Client: Which surface of the target, an HTH marR-type domain-containing protein, does this 77-residue minibinder cover?

The target sequence is: MPDRARDKRTETASEGGAERLNELIGFHLRQASIFDLQGALSALAPTELRTVPVSVLMCIVEHPGLSAADTCRRLRIKRANIVPILSDLEKRGLIYRETDPGDQRIQHLFPTPEGAQTARTAFAALVAHEDRLLARLDPSERAMLRTLLTKIWQQS

The starting binder is: MSERSRFSLRYLRRFVKLARELLAKGKITKPPTHPSLKNFPEAIERFKRKVDNAKTEEEAKALVEEMRPFVEHVTSQ

Predicted starting complex, target first:
């Protein structure tokens, strides 16, 4: 637009190496993820569970009977990393396992009633955290953000 | 029926049993929000029958999905 009366306000531009980082969407993703993680861990403190264990528990509640391998695939976590998480959830009385009678290497994962309650509490805490994190975004912007982030990581 | 289906039905029975216990103790105090649970004592017995009568893996999987609001209601008390 030829709005020449406004050009006087742009006579000097800031020059600096730090402003080049602001051009990278990846820099902003990293900064946002730091805020998200810090708030999420604070929100989850009453459950005494960190974010990945909560994700595992929620996945088991959503899909009772899922194998440990299937859980890893859905959450994109390594098999070695899920083993101590499942052990801890079991020790806490939040899940239990059933060994597949046709293949002893397969264990099916189920939540206990306490596990289902903990997952509900954790999810509500994470929703409240997310409302605080995204308070500057209106509902349309939040929906768009979810769509765009999903396009980045959920490729077919 | 496969053992995985039996595990799923056993899982659902635990919540039916819990719901009966809570109802008997007067601990079901919040009204349900899902239409299928409007008459909650009747819903408990209806789901007990469905779980007891499920014969196939498809039926067991369908019941896990159908009973999600029931499990959520029981565990929200």
């Amino acid at each position: 637009m030829p709005d020449r009366a406004r050009d006087k306000r742009t006579e000097t531009a800031s020059e600096g190496g730090a402003e080049r980082l602001n051009e990278l969407i990846g820099f902003h993703l990293r900064q946002a993820s730091i805020f998200d993680l810090q708030g999420a861990l604070s929100a989850l403190a009453p459950t005494e569970l960190r974010t990945v264990p909560v994700s595992v528990l929620m996945c088991i509640v959503e899909h009772p009977g899922l194998s440990a391998a299937d859980t890893c695939r859905r959450l994109r976590i390594k098999r070695a990393n899920i083993v101590p998480i499942l052990s801890d959830l079991e020790k806490r009385g939040l899940i239990y396992r059933e060994t597949d009678p046709g293949d002893q290497r397969i264990q099916h994962l189920f939540p206990t009633p306490e596990g289902a309650q903990t997952a509900r509490t954790a999810f509500a805490a994470l929703v409240a955290h997310e409302d605080r994190l995204l308070a500057r975004l209106d509902p349309s912007e939040r929906a768009m953000l979810r769509t765009l982030l999903t396009k980045i990581w959920q490729q077919s | 029926m496969s053992e995985r289906s039996r595990f799923s039905l056993r899982y659902l029975r635990r919540f039916v049993k819990l719901a009966r216990e809570l109802l008997a103790k007067g601990k079901i105090t919040k009204p349900p929000t899902h239409p299928s649970l409007k008459n909650f004592p009747e819903a408990i017995e209806r789901f007990k029958r469905k779980v007891d009568n499920a014969k196939t893996e498809e039926e067991a999987k369908a019941l896990v999905e159908e009973m999600r609001p029931f499990v959520e209601h029981v565990t929200s008390q």

Consultant: It covers a patch of strands, loops and flanking helices, where aromatic rings and prolines lie among charged side chains. The binder meets it with helices 1 and 3. All the structures and binding changes discussed here are computed predictions rather than experimental observations.

Client: What does the substitution R68H do in binder helix 3?

Consultant: Arg68 lies against target Glu62, forming a salt bridge and a hydrogen bond to its backbone. The mutant ranks about level with the starting design, which is retained. Histidine still touches Glu62 but makes neither polar bond, and the contacts don't explain why that loss is tolerated.

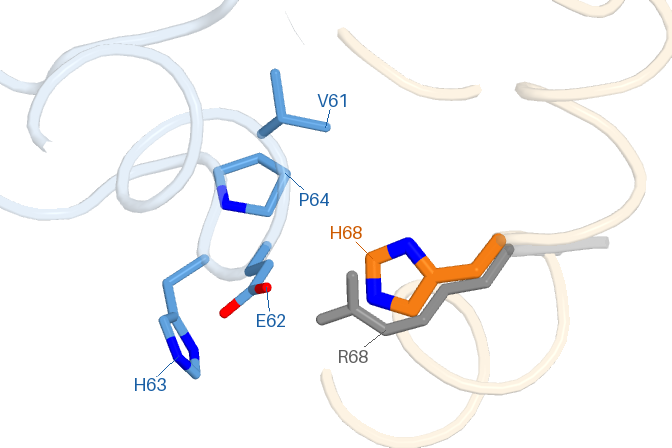
R68H near target Val61, Glu62, His63 and Pro64, with the old side chain gray, the new one orange and target residues blue. Only one of the repeated predictions is pictured each time, with dashes for its possible hydrogen bonds; the text follows the consensus of the predictions, so the two can differ.

Client: And F7L, in helix 1?

Consultant: Phe7 rests among target Glu98, Pro101, His108 and Phe110. The mutant is a better predicted binder and becomes the best design so far. Leucine keeps all those contacts except Pro101. Binder Glu3 gains contact with target Asp100, and binder Arg4 with target Gly65 and Leu66, while binder Thr75 leaves target Gln117. The smaller hydrophobic side chain may let the helix settle more snugly.

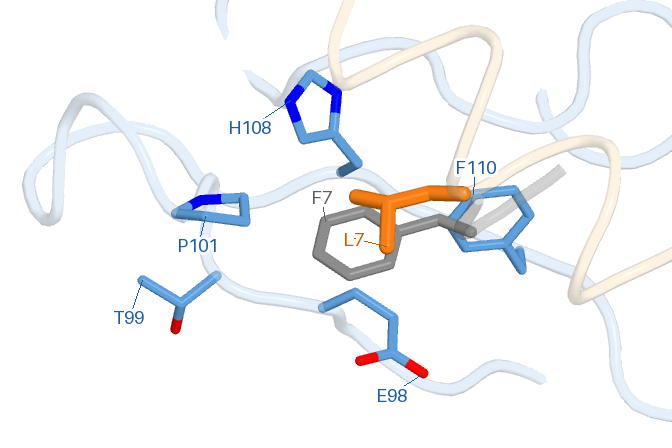
F7L beside target Glu98, Pro101, His108 and Phe110.

Client: With Leu7 in the binder, what about Y11I?

Consultant: Tyr11, a turn further along helix 1, nestles against target Pro64, Phe110 and Pro111. Predicted affinity is far lower, and no reliable bound arrangement emerges. A short, branched side chain probably cannot replace the broad aromatic face that suits these three rings.

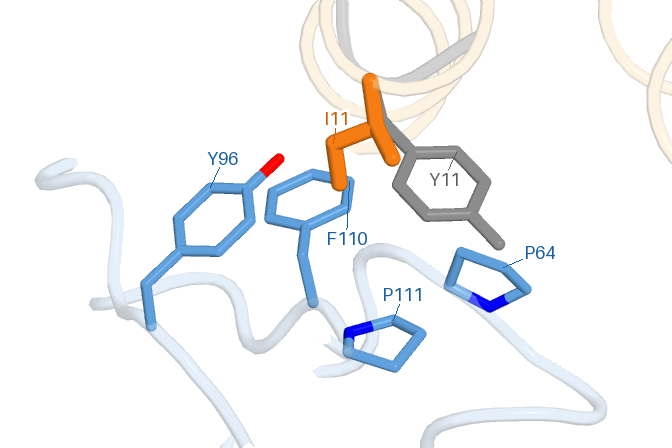
Y11I laid onto the earlier design's pose, with target Pro64, Tyr96, Phe110 and Pro111.

Client: How does R68M fare?

Consultant: It replaces the arginine bonded to target Glu62, and the predicted effect is negative. Methionine only rests against Glu62, and binder Glu72 loses contact with target Arg120. The missing charge pair may contribute, but cannot be the whole explanation, since histidine is tolerated in the starting design.

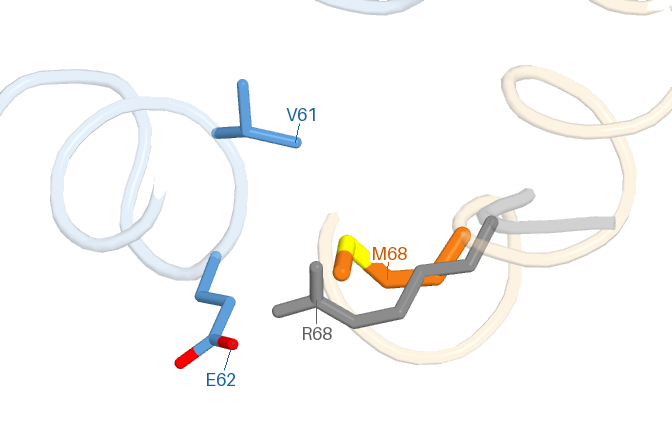
R68M next to target Val61 and Glu62.

Client: What happens with E72W?

Consultant: Glu72, in helix 3, touches target Arg120. This mutant ranks lower than the best design so far. Tryptophan also touches Arg120, but binder Thr75 loses its hydrogen bonds to that arginine and its contact with target Pro113. The bulky ring seems to disturb its neighbour's interactions.

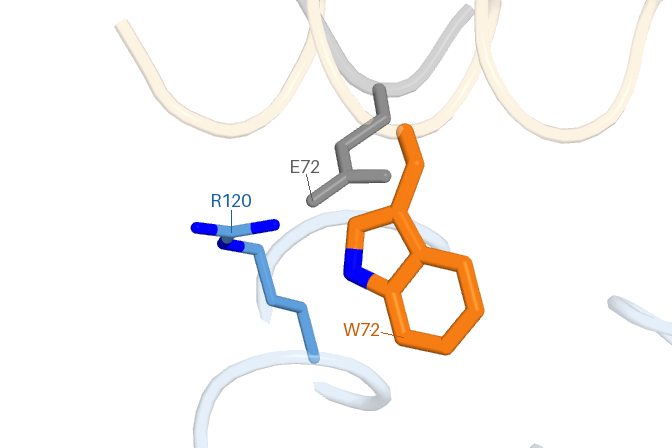
E72W alongside target Arg120.

Client: And R14M, back in helix 1?

Consultant: Arg14 leans on target Tyr96 and forms a salt bridge with target Glu98. Predicted binding is essentially unchanged, so arginine stays. Methionine keeps Tyr96 and reaches target Pro113, while binder Ser8 loses a hydrogen bond to the backbone of target Pro64. New hydrophobic contact may offset the lost polar bonds.

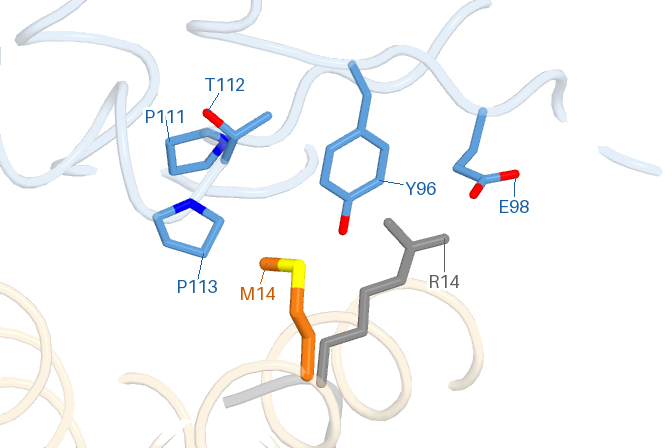
R14M with target Tyr96, Glu98 and Pro113.

Client: What does T75D do?

Consultant: Thr75, near the end of helix 3, sits against target Pro113 and Ala116 and hydrogen-bonds to target Arg120 through both backbone and side chain. The substitution is predicted to impair binding severely, and the binder cannot be placed with confidence. Despite the nearby arginine, aspartate probably puts a charge where threonine's partly nonpolar side chain fits.

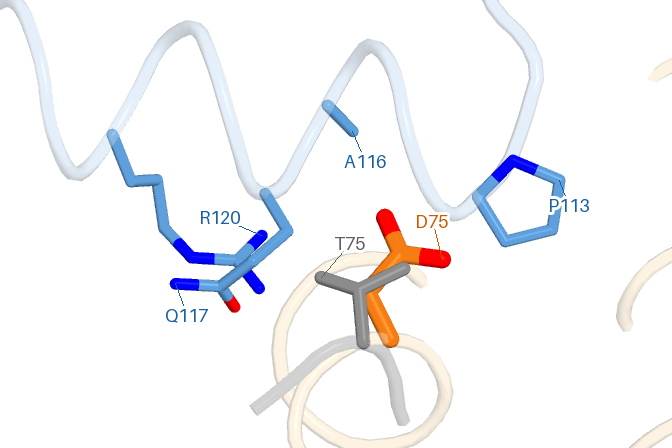
T75D among target Pro113, Ala116, Gln117 and Arg120.

Client: What about E3G?

Consultant: Glu3, at the start of helix 1, contacts Asp100 and Pro101 in a target loop. The mutant ranks higher and is now the best design so far. Glycine only grazes Pro101. Binder Ser8 loses its bond to target Pro64, and binder Glu72 its contact with target Arg120. Removing a negative charge beside Asp100 may outweigh those losses.

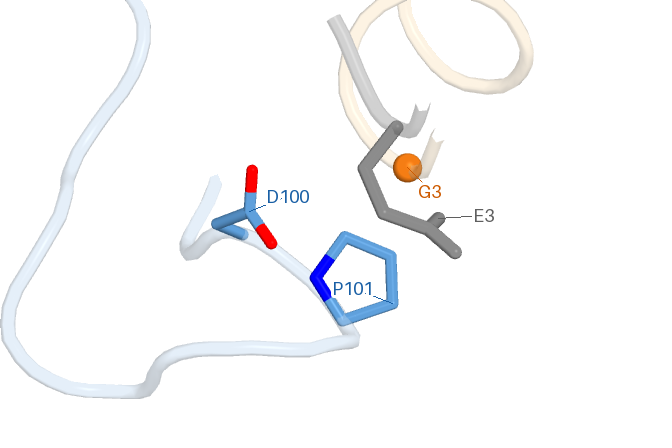
E3G beside target Asp100 and Pro101.

Client: And F15M, on top of F7L and E3G?

Consultant: At this stage Phe15, in helix 1, touches target Pro113. The predicted effect is positive, making this the best design so far. Methionine has no persistent target contact, and binder Val64 parts from target Pro64, so the contacts don't account for the gain.

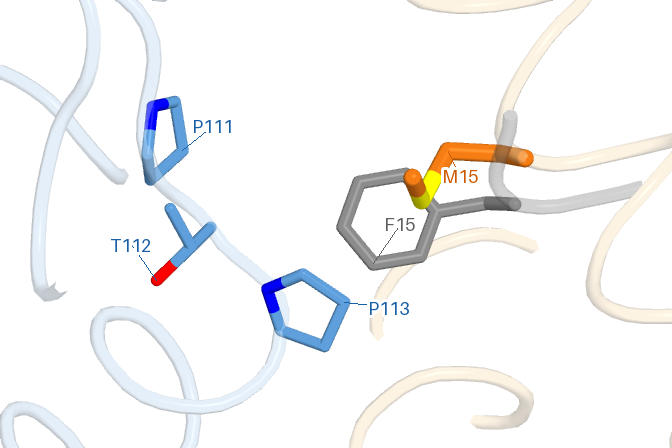
F15M near target Pro111, Thr112 and Pro113.

Client: How does that design respond to R4M?

Consultant: Arg4, early in helix 1, lies across target Gly65, Leu66 and His108. The mutant is a poorer predicted binder. Methionine touches the same residues, which suggests that arginine's charge or longer reach supplies something beyond simple contact.

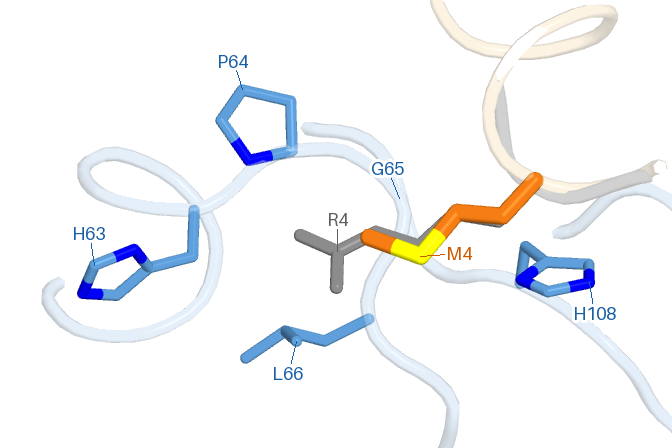
R4M with target Gly65, Leu66 and His108.

Client: And R4H?

Consultant: Starting again from arginine against target Gly65, Leu66 and His108, predicted affinity is lower. Histidine keeps Gly65 and His108 and adds a hydrogen bond to the Gly65 backbone, but loses Leu66. The added bond apparently does not compensate for giving up a long, positive side chain.

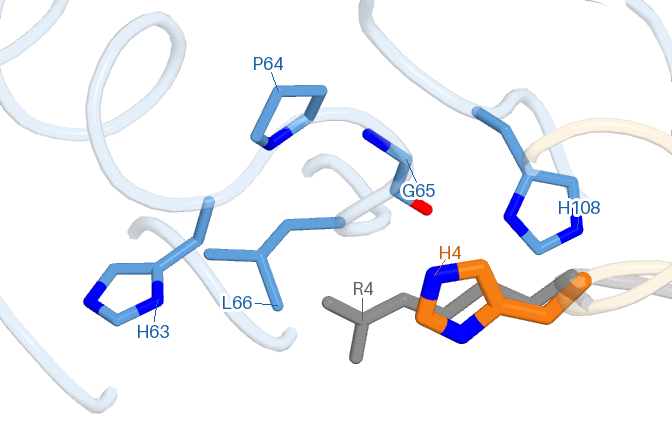
R4H beside target Gly65, Leu66 and His108.

Client: What about R4N?

Consultant: It replaces the same arginine, spanning the target's Gly65 and Leu66 loop and His108, and ranks far lower. Asparagine touches only His108, probably because it is too short to bridge the site. The binder keeps Arg4.

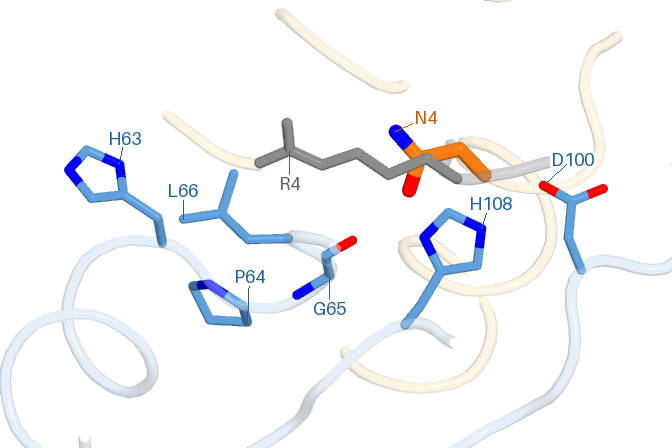
R4N near target Gly65, Leu66, Asp100 and His108.

Client: What does L7I do?

Consultant: In the best design so far, Leu7 fits among target Glu98, Pro101, His108 and Phe110. The predicted effect is strongly negative. Isoleucine touches the same residues, though binder Thr75 loses target Pro113. Branching next to the backbone may shift how the helix sits, but the contacts hardly explain so large a drop.

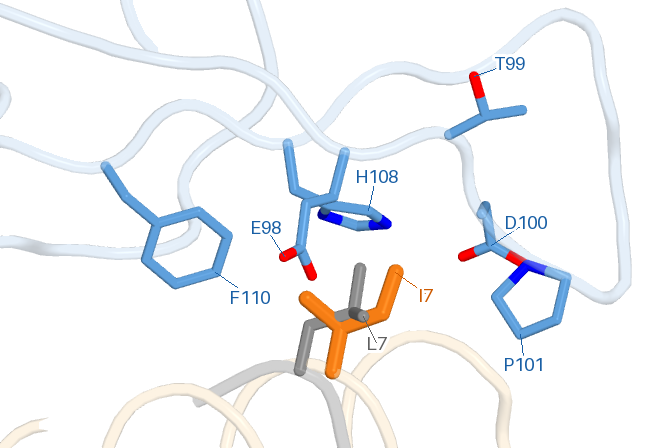
L7I among target Glu98, Pro101, His108 and Phe110.

Client: And L7M?

Consultant: With methionine replacing leucine in that same hollow, the mutant is a much poorer predicted binder. It retains target Glu98, His108 and Phe110 but misses Pro101. Binder Arg4 leaves target Gly65 and His108 and approaches the like-charged target Arg74. Binder Arg14 leaves target Tyr96, although binder Ser8 regains its bond to target Pro64. The longer side chain seems to displace helix 1.

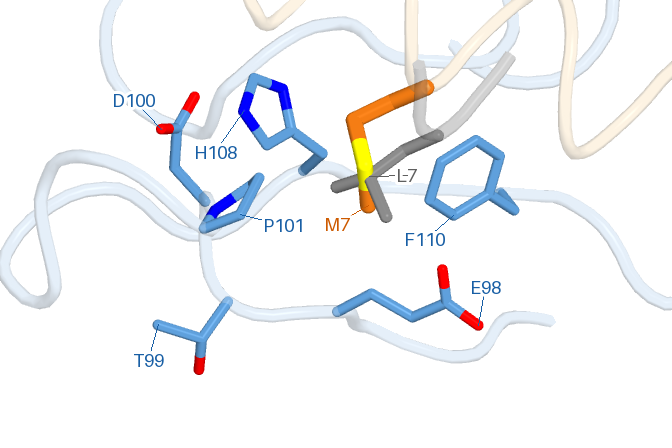
L7M with target Glu98, Pro101, His108 and Phe110.

Client: How does Y11E fare?

Consultant: It removes the tyrosine lying against target Pro64, Phe110 and Pro111, and is predicted to impair binding greatly. There is no dependable model of the complex. Like isoleucine, glutamate lacks the aromatic face, and burying its charge against nonpolar rings is probably costly too.

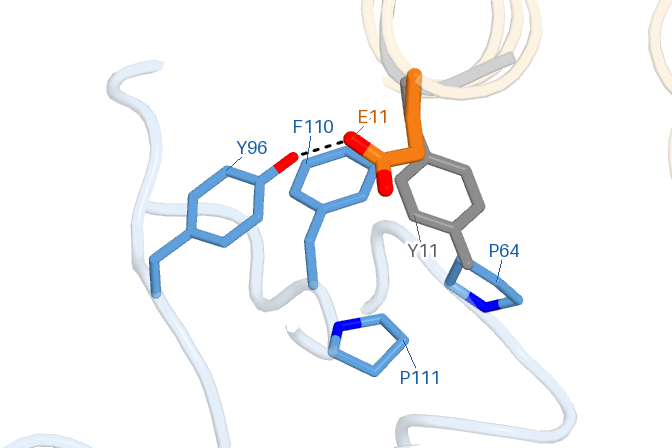
Y11E near target Pro64, Tyr96, Phe110 and Pro111.

Client: What happens with L7H?

Consultant: Leu7's target neighbours are again Glu98, Pro101, His108 and Phe110. The mutant ranks far lower, with a placement too uncertain to read contacts from. A rigid, polar ring probably matches neither the shape nor the hydrophobic character that leucine offers.

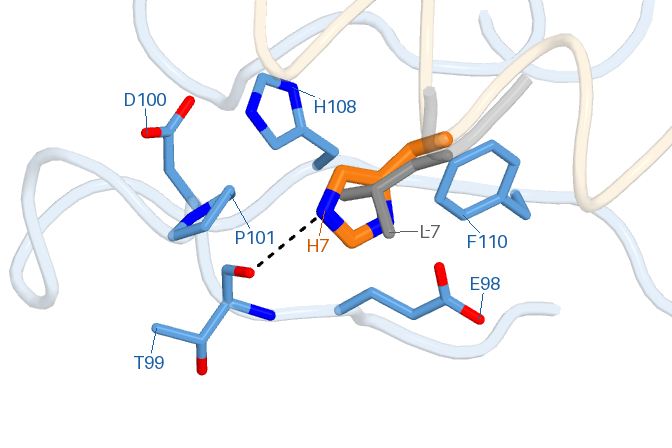
L7H beside target Glu98, Pro101, His108 and Phe110.

Client: And L7F?

Consultant: This returns the starting residue to leucine's place between target Glu98, Pro101, His108 and Phe110. Predicted affinity is much lower, so leucine stays. Phenylalanine touches only His108 and Phe110. Binder Arg4 loses target Gly65 and His108, binder Arg14 loses target Tyr96, and binder Glu65 nears the like-charged target Glu62. Binder Ser8 does regain its bond to target Pro64. As with methionine, a larger reach appears to push the helix out of position.

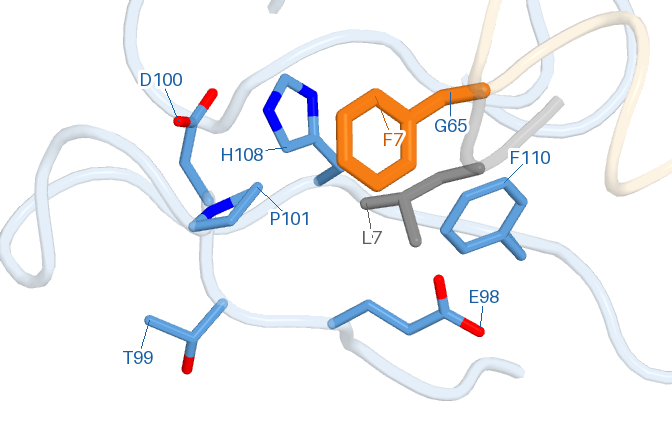
L7F with target Gly65, Glu98, Pro101, His108 and Phe110.

Client: What about R10Q?

Consultant: Arg10, in helix 1, forms a salt bridge with target Glu98. The predicted effect is roughly neutral, and the substitution is not carried forward. Glutamine makes no lasting contact with the target. The bridge may be dispensable because binder Arg14 can also pair with Glu98.

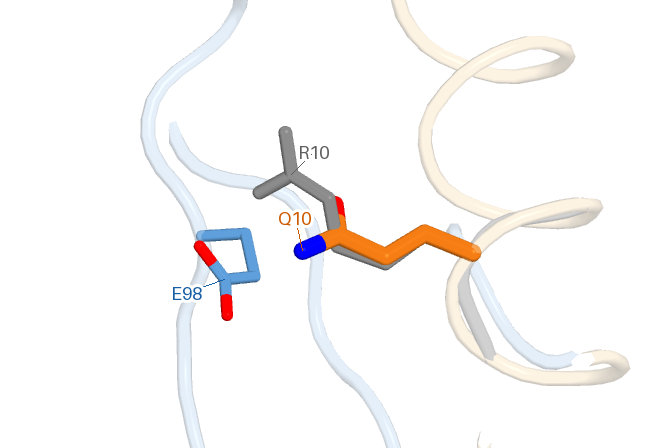
R10Q next to target Glu98.

Client: Which design is best overall?

Consultant: The one combining E3G, F7L and F15M. It is a far better predicted binder than the start, and its interface is modelled with confidence.

Its sequence is: MSGRSRLSLRYLRRMVKLARELLAKGKITKPPTHPSLKNFPEAIERFKRKVDNAKTEEEAKALVEEMRPFVEHVTSQ

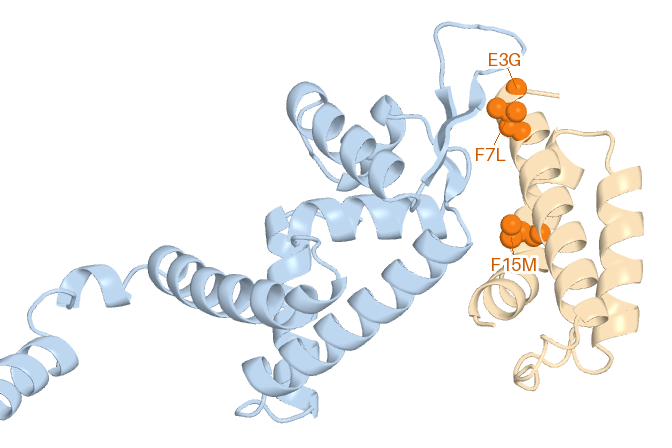
The whole final complex, with the target pale blue, the binder pale orange and the side chains that differ from the start as orange spheres.

Client: So what does this target want from a binder?

Consultant: The predictions favor a closely fitted helix 1, carried by binder positions 4, 7 and 11. Position 7 prefers leucine against target Glu98, Pro101, His108 and Phe110, where even isoleucine and methionine rank far lower. Position 11 prefers tyrosine's aromatic ring against target Pro64, Phe110 and Pro111. Position 4 prefers a long, positive arginine across target Gly65, Leu66 and His108.

On helix 3, they favor a small, uncharged threonine at 75, touching target Pro113 and Ala116 and bonding to target Arg120. Binder Arg68 pairs with target Glu62, though histidine is tolerated in the starting design. Binder Arg10 and Arg14 each tolerate the one replacement tried, which says nothing about losing both. Glycine is favored over glutamate at 3, and methionine over phenylalanine at 15, even though both touch the target less.

The predictions argue against acidic residues at binder positions 3, 11 and 75, tryptophan at 72, shorter neutral side chains at 4, and changes of shape at 7 that pull neighbouring residues off the target.